Scientist: The target is 6-pyruvoyltetrahydropterin synthase from Cyanidiaceae: MVCYKKPVVELSRVETFSACHCLRVGELTLEENTKLFGKCARRHGHNYVLEVTVRGPLDAQTGMVLDMRLLKDTIEEHVLQRLDHSSIDEELEEFSGSAASETTGRAPATTENLAVAIWERLRPHLGVYLYRVRLWETDKNAVTFYGDYESDAHSGCVGQEHGLNSPVVNRATH

The starting nanobody, numbered sequentially like the target, is: EVQLVESGGGVVQPGGSLRLSCVASRIDVRYYLMAWYRQTPGNQRDWLATINEDGDLYYADSVKGRFTVSRDNAKNTVYLQMNSLRPEDTALYYCRDLRFSYWGQGTLVTVSS

Predicted complex (target, then binder):
């Protein structure tokens, strides 16, 4: 008898939102950005589909990974309120950081960078249960992020650990 | 039956400090995501800080550097140490389990100028 090794289960919530963006390096002209990003340098919109997956062992008392209503409300409060009906490149700090701060510039508002931003906004509220963010920009183009970052040995970042002594990427739950 | 009971609120001068406690029953704070929120009248509860099962700490920008979340497993208690308090920190403070969404009743902090 296994003394109650709990099943590990994934729980997903799908949401939709509409937002616009343009891809820019903020110091460049429209012509220069168009050379880099093509038509995406001009403002355009998408109807995104967002799937957030949590994963963990079932709780013995509740039979759940976590409360589905909590997952729904977390996504609404920390993601959808900022993104839905927004100009992503102007309204999210990850993409609009043109303040006098000493940043080296801001990331372009690509779907890849948006998926990472969504992950990081959810992580304080879902913790170790956050497993996957998947984001469709169109019905054919999807980005999937599992929270993995390059290890210190690969990124050139010295002295930082990206996980709990994991010998691989900084997620323990693949 | 899960209960979260906050305490340690009170009146403090600007620049002062308080430590809030959240004592849990019927859950073990080691194995749950525990968070602190605050609420002013007419507003939603705002997230402040989280301590996760691995001991990782997360803070809202508004309190980063001034507030510290911690836990004492022997007492089944989560703490919020609040330093350099400002009048805008005046609020009702709650702890919350972020797995099943149990809330405490709250403890009032007043920072009088």
């Amino acid at each position: 008898m296994v003394c109650y090794k709990k099943p590990v289960v994934e729980l997903s919530r799908v949401e939709t939102f509409s937002a616009c963006h343009c891809l820019r390096v903020g110091e460049l002209t429209l012509e220069e950005n168009t050379k880099l990003f093509g038509k995406c340098a001009r403002r355009h919109g998408h109807n995104y589909v967002l799937e957030v997956t949590v994963r963990g062992p079932l709780d013995a008392q509740t039979g759940m990974v976590l409360d589905m209503r909590l997952l729904k409300d977390t996504i609404e409060e920390h993601v959808l309120q900022r993104l839905d009906h927004s100009s992503i490149d102007e309204e999210l700090e990850e993409f609009s950081g043109s303040a006098a701060s000493e940043t080296t510039g801001r990331a372009p508002a690509t779907t890849e960078n948006l998926a990472v931003a969504i992950w990081e906004r959810l992580r304080p509220h879902l913790g170790v249960y956050l497993y996957r963010v998947r984001l469709w920009e169109t019905d054919k183009n999807a980005v999937t992020f599992y929270g993995d970052y390059e290890s210190d040995a690969h990124s050139g970042c010295v002295g930082q650990e990206h996980g709990l002594n994991s010998p691989v990427v900084n997620r323990a739950t693949h | 039956e899960v209960q979260l009971v906050e305490s340690g609120g009170g009146v403090v001068q600007p620049g002062g400090s308080l430590r809030l406690s959240c004592v849990a029953s019927r859950i073990d704070v080691r194995y749950y995501l525990m968070a602190w929120y605050r609420q002013t009248p007419g507003n939603q509860r705002d997230w402040l800080a989280t301590i996760n099962e691995d001991g990782d700490l997360y803070y809202a920008d508004s309190v980063k550097g001034r507030f510290t979340v911690s836990r004492d497993n022997a007492k089944n208690t989560v703490y919020l140490q609040m330093n350099s308090l400002r009048p805008e920190d005046t609020a009702l403070y709650y702890c919350r389990d972020l797995r099943f969404s149990y809330w405490g009743q709250g403890t009032l902090v007043t920072v009088s100028s």

Colleague: All structures and binding outcomes here are computational predictions, and none has been measured.

Scientist: What does R99Y do in the binder's CDR3?

Colleague: It is predicted to weaken binding greatly. R99 forms a salt bridge with target D59, hydrogen-bonds to Y129 and the backbones of P57 and V65, and rests against L66 and Y129. Its backbone also pairs with that of target D67. Tyrosine leaves no reliable binding pose, perhaps because a rigid ring cannot follow arginine's slender path.

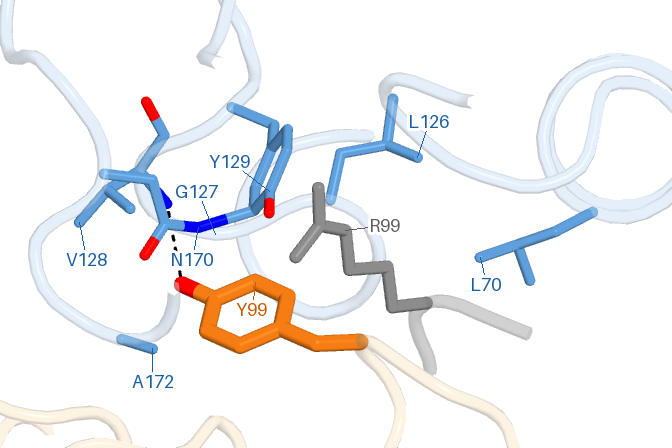
R99Y is shown near target L70 and Y129, with the old side chain gray, the new one orange and target residues blue. In every panel, a dashed line is a polar contact in that particular model; the discussion ignores those that don't recur across predictions.

Scientist: What about N52T/D54S/Y58L/R96Y?

Colleague: That is a much poorer predicted binder. In CDR2, Y58 lies against target R123 and P124 and hydrogen-bonds to R123, while the other replaced residues make little contact. Losing that ring may matter, but the variant cannot be placed confidently and no substitution is isolated.

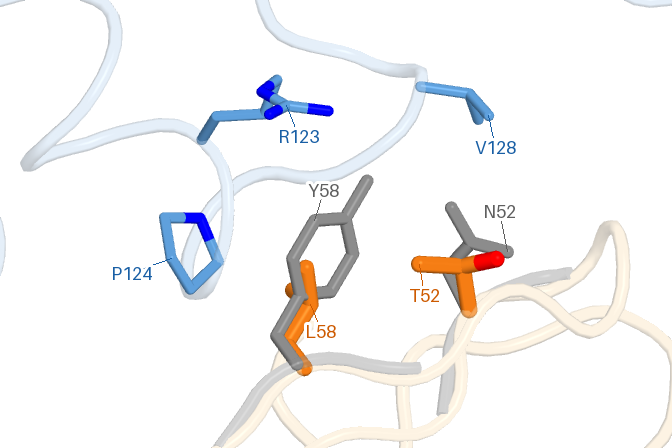
Y58L and N52T are overlaid on the earlier pose beside target R123, P124 and V128.

Scientist: And L33W/R96L/R99F/F100K?

Colleague: It underperforms badly in silico. Binder L33, in CDR1, meets target L126, G127 and Y129, while binder F100 covers target D59, T62, M64 and L66. No dependable pose emerges. Added bulk at 33 and 99, or a charge replacing the ring at 100, could each disturb this packing.

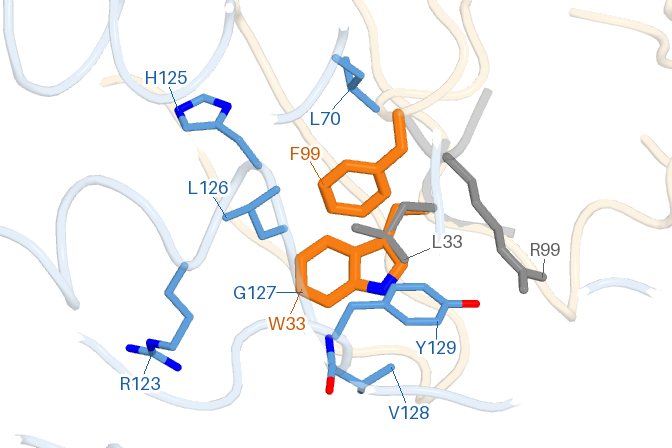
R99F and L33W are superposed on the earlier pose near target L70, L126 and Y129.

Scientist: How does L33V/R96V fare?

Colleague: It is expected to be a far weaker binder, with no clear pose. Valine may be too short to reach the target's L126 loop. Binder R96 only grazes target L70, so its contacts do not explain any part it plays.

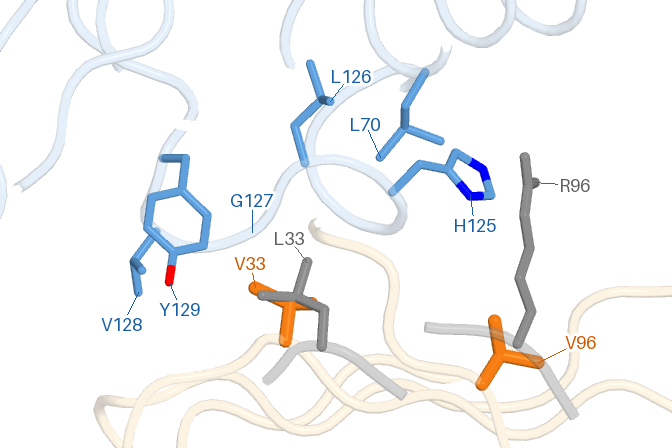
L33V and R96V appear with target L70, L126, G127 and Y129.

Scientist: What happens with E53D/D54F/Y58D/R99E?

Colleague: This step is predicted to be severely damaging. It shortens binder E53, which hydrogen-bonds to target Y129, removes the Y58 ring and reverses the charge at 99. Repulsion from target D59 is plausible, though the variant's placement is uncertain.

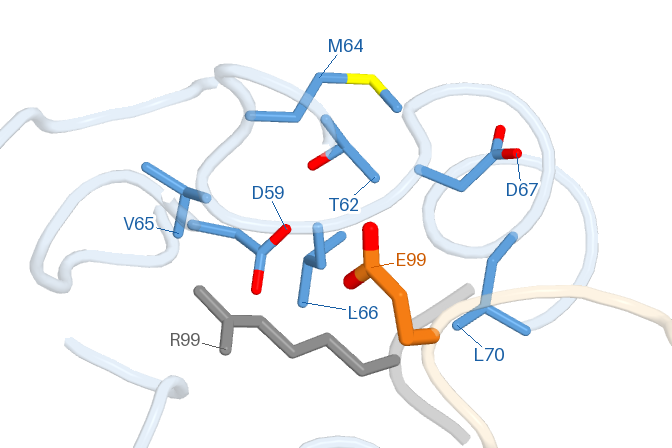
R99E is laid onto the earlier pose beside target D59, V65, L66 and D67.

Scientist: And R96W/L98N, both in CDR3?

Colleague: Predicted binding falls sharply, and no convincing pose remains. Binder L98 sits against target H125, a contact that the polar asparagine may lose. Alternatively, the bulky tryptophan may distort CDR3.

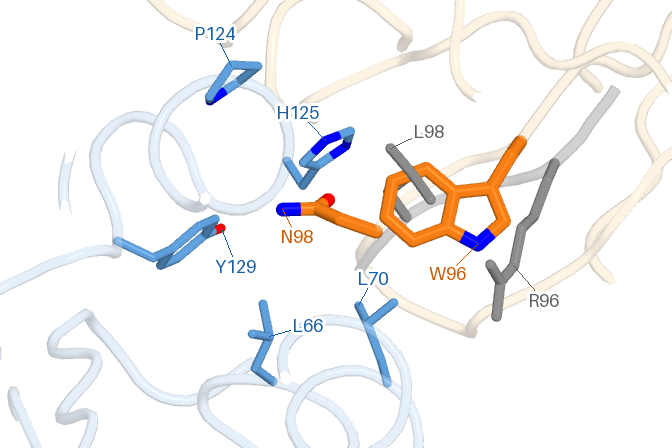
L98N and R96W are shown near target L66, L70 and H125.

Scientist: What does Y31E/E53P do?

Colleague: It is predicted to strengthen binding greatly and becomes the reference. In CDR1, Y31 only brushes target Y129, whereas E31 makes a salt bridge with target K6 and a backbone hydrogen bond to Y129. In CDR2, P53 trades the hydrogen bond to target Y129 for nonpolar contact with V128. Binder N52 also gains contact with target G127 and a hydrogen bond to the V128 backbone. Either substitution, or both, could drive the gain.

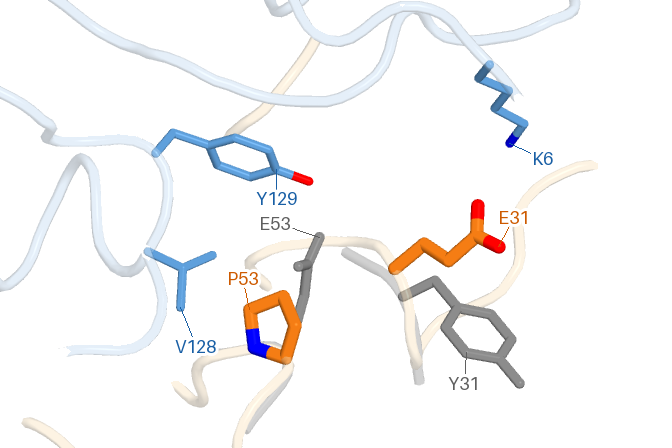
E53P and Y31E appear with target K6, V128 and Y129.

Scientist: From there, what about L33E/D54K/D56L/R99N?

Colleague: It is a far poorer predicted binder, without a trustworthy pose. In the reference, binder L33 contacts target H125 through G127, and binder D54 leans on target V128. Burying a charge at 33 could be costly, and asparagine at 99 probably lacks arginine's reach.

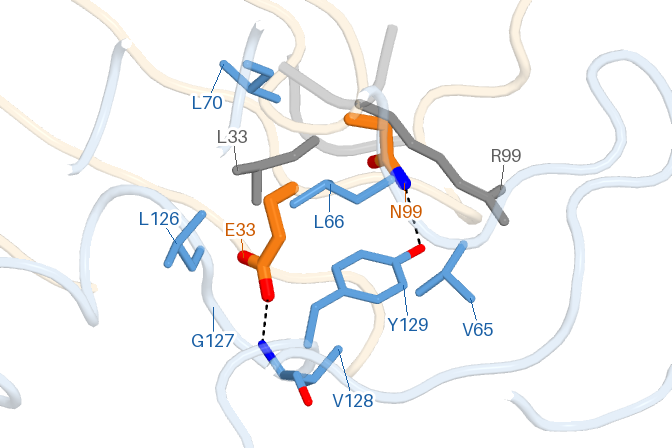
R99N and L33E are drawn near target V65, L66, L126 and Y129.

Scientist: How about E31Q/D56Q/L57S/L98Q?

Colleague: It is predicted to be tolerated, with about the same binding, so the reference stays. Q31 loses the salt bridge to target K6 but keeps the backbone bond to Y129. Q98 only skims target H125, which binder L33 also stops contacting, and positions 56 and 57 hardly engage either way. The salt bridge and close H125 packing at these positions therefore seem dispensable in this combination.

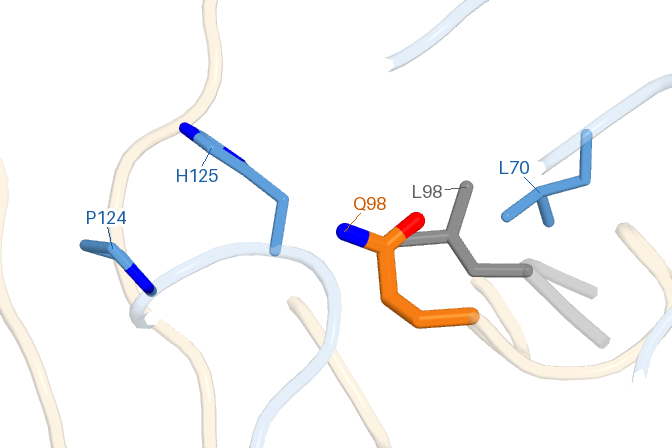
L98Q is shown beside target L70, P124 and H125.

Scientist: What does R99Y do on this reference?

Colleague: Again it is expected to weaken binding greatly, leaving the pose unresolved. Arginine still reaches the backbones of target P57 and V65 here, and the repeated result suggests that the space by L66 and Y129 suits tyrosine poorly.

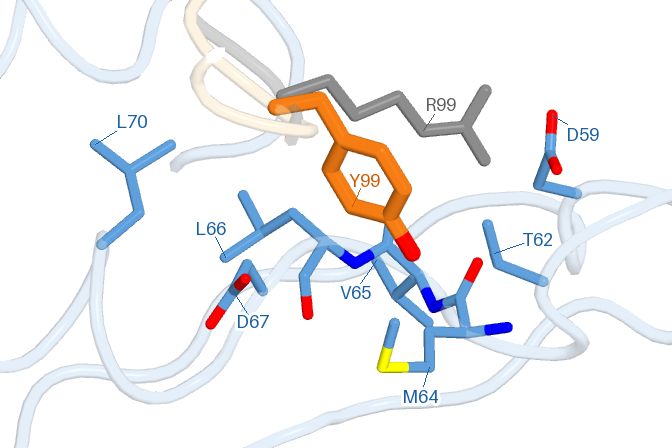
R99Y is overlaid on the earlier pose near target D59, V65, L66 and D67.

Scientist: And Y32D in CDR1?

Colleague: Predicted binding is essentially unchanged, and the substitution is not kept. Y32 hydrogen-bonds to target D59, while aspartate finds no lasting partner. Binder L33 meanwhile exchanges target H125 for Y129. That hydrogen bond appears not to be essential.

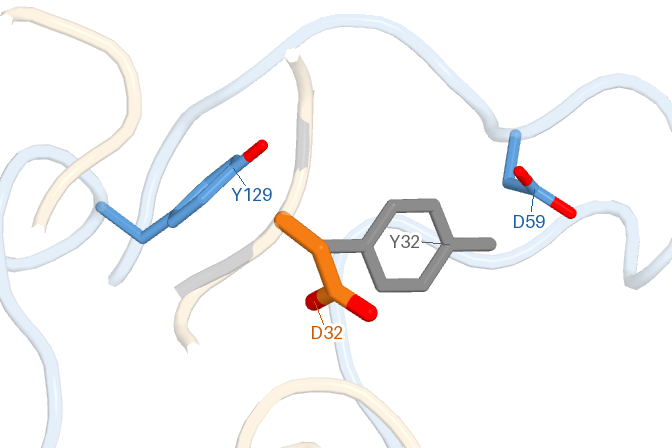
Y32D appears with target D59 and Y129.

Scientist: What about N52L in CDR2?

Colleague: It underperforms the reference by a wide margin in silico. Leucine still touches target G127 but loses the packing and hydrogen bond with V128. Binder E31 also loses its backbone bond to target Y129. Since this is a single substitution, it suggests that position 52 needs a polar group to meet the target backbone.

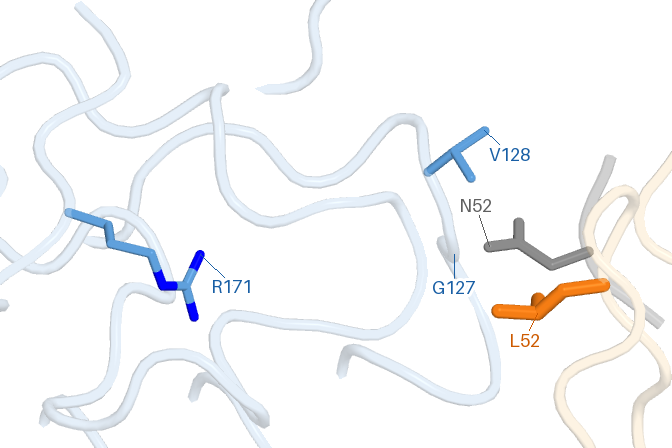
N52L is drawn beside target G127 and V128.

Scientist: How does D54L/Y58R/R99K/F100L fare?

Colleague: It is expected to bind much more weakly, and its pose is uncertain. Lysine preserves the charge at 99 but not arginine's hydrogen-bonding geometry. Leucine offers less surface than F100 to the target's M64 loop, and R58 might repel target R123. Any of these could contribute.

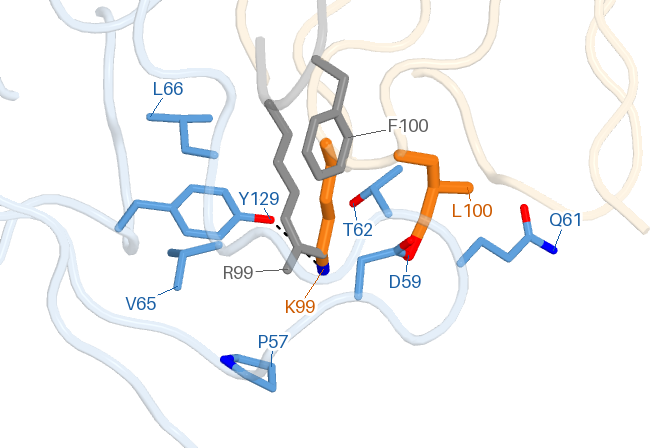
R99K and F100L are shown with target P57, D59, T62 and L66.

Scientist: And N52T/D54I/R99T/F100L?

Colleague: This is also predicted to be very damaging, with no credible pose. It alters CDR2's contacts with target V128 and CDR3's contacts around target L66 together. Short, branched threonine may fill the space at 99 poorly, but the effects cannot be separated.

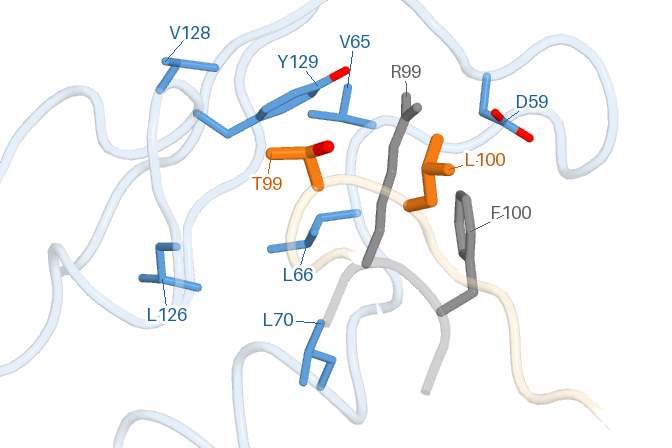
R99T and F100L appear near target D59, V65, L66 and Y129.

Scientist: What happens with Y58F/R99I?

Colleague: The result is a much poorer predicted binder that cannot be reliably positioned. Phenylalanine retains a ring for target R123 and P124, so suspicion falls more on isoleucine, which branches near the backbone and cannot make arginine's side-chain hydrogen bonds.

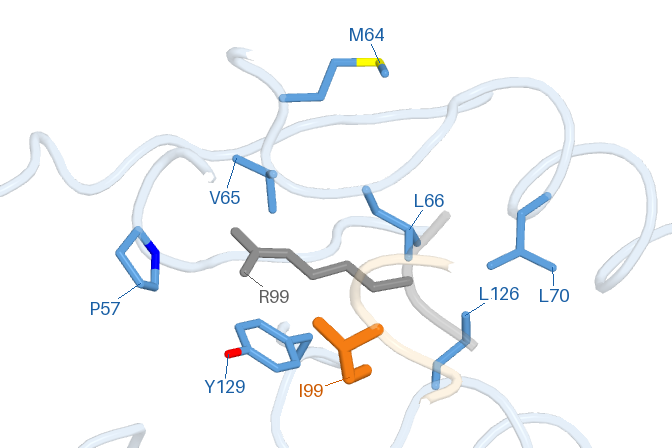
R99I is shown among target P57, V65, L66 and Y129.

Scientist: What about N52S?

Colleague: It is predicted to be advantageous and becomes the reference. Serine keeps the hydrogen bond to the target V128 backbone while shedding asparagine's packing. Binder L33 leaves target H125 and G127 for Y129, binder P53 also gains Y129, and binder S101 meets target L70. A smaller polar residue may let its neighbours settle more favorably.

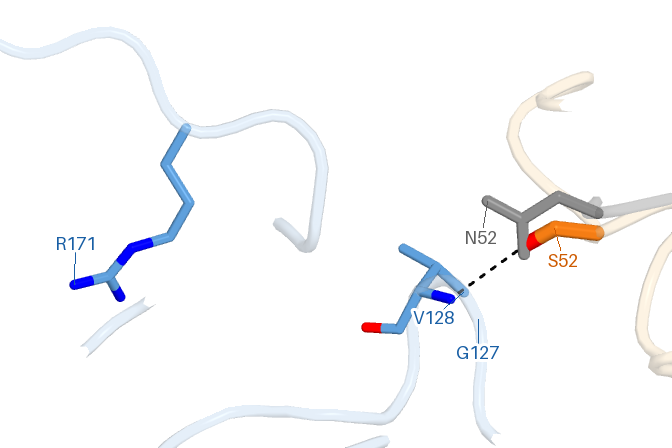
N52S appears beside target G127 and V128.

Scientist: And Y32R/D56E/R99M/S101G?

Colleague: It outperforms the reference in silico and is carried forward. R32 forms a salt bridge with target D59 in place of tyrosine's hydrogen bond. M99 loses arginine's side-chain hydrogen bonds but keeps the packing with target L66 and Y129 and the backbone pairing with D67. E56 has no stable contact, and G101 only grazes target L70. A long, flexible shape may thus suffice at 99, perhaps helped by the new charge at 32, although no substitution can be credited alone.

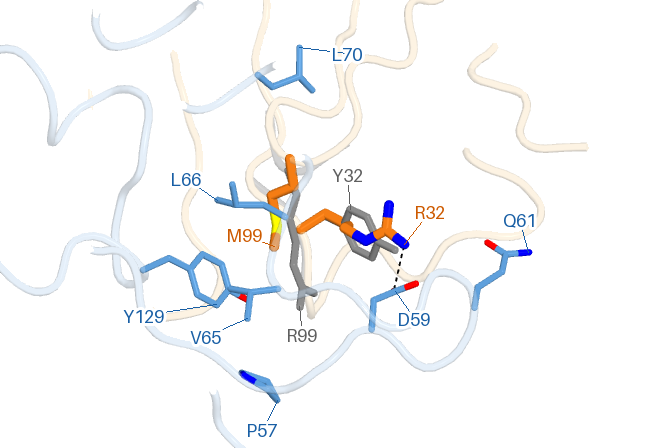
R99M and Y32R are drawn with target D59, L66 and Y129.

Scientist: Which design is best overall?

Colleague: The one carrying Y31E/Y32R/N52S/E53P/D56E/R99M/S101G, a far better predicted binder than the start, with a confidently modelled interface: EVQLVESGGGVVQPGGSLRLSCVASRIDVRERLMAWYRQTPGNQRDWLATISPDGELYYADSVKGRFTVSRDNAKNTVYLQMNSLRPEDTALYYCRDLMFGYWGQGTLVTVSS

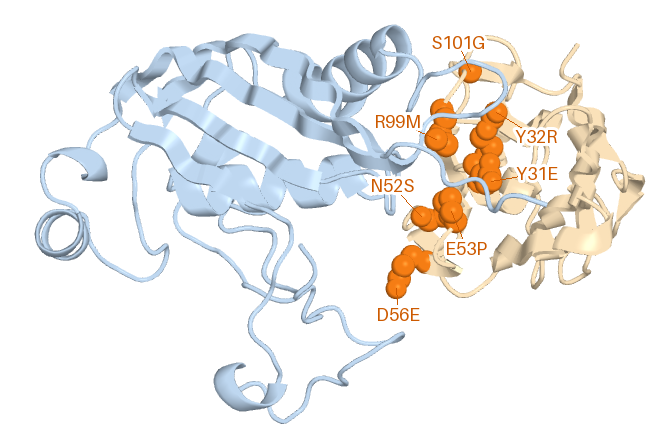
The whole complex shows the target in pale blue and the binder in pale orange, with side chains changed from the start as orange spheres.

Scientist: So what does this target want from a binder?

Colleague: The predictions favor a hold on two target loops. On the loop from D59 to D67, they favor binder F100's aromatic ring and a long, flexible residue at 99, arginine or methionine, that lies against target L66 and Y129 and pairs its backbone with D67. Methionine is supported only alongside its companion substitutions, including R32 opposite target D59.

On the loop from R123 to Y129, they favor a small hydrogen-bonding side chain at binder position 52, with nonpolar packing from L33, P53 and Y58. Framework residues W47 and T50 also engage target P124, though neither is varied. Binder E31 and P53 are favored as a pair, while positions 56 and 57 appear permissive.

The clearest things to avoid are tyrosine at 99 and leucine at 52. Combinations that replace binder L33, D54, Y58, R96 or F100, or put short or acidic residues at 99, are also predicted to weaken binding greatly, though the share of each substitution is unknown.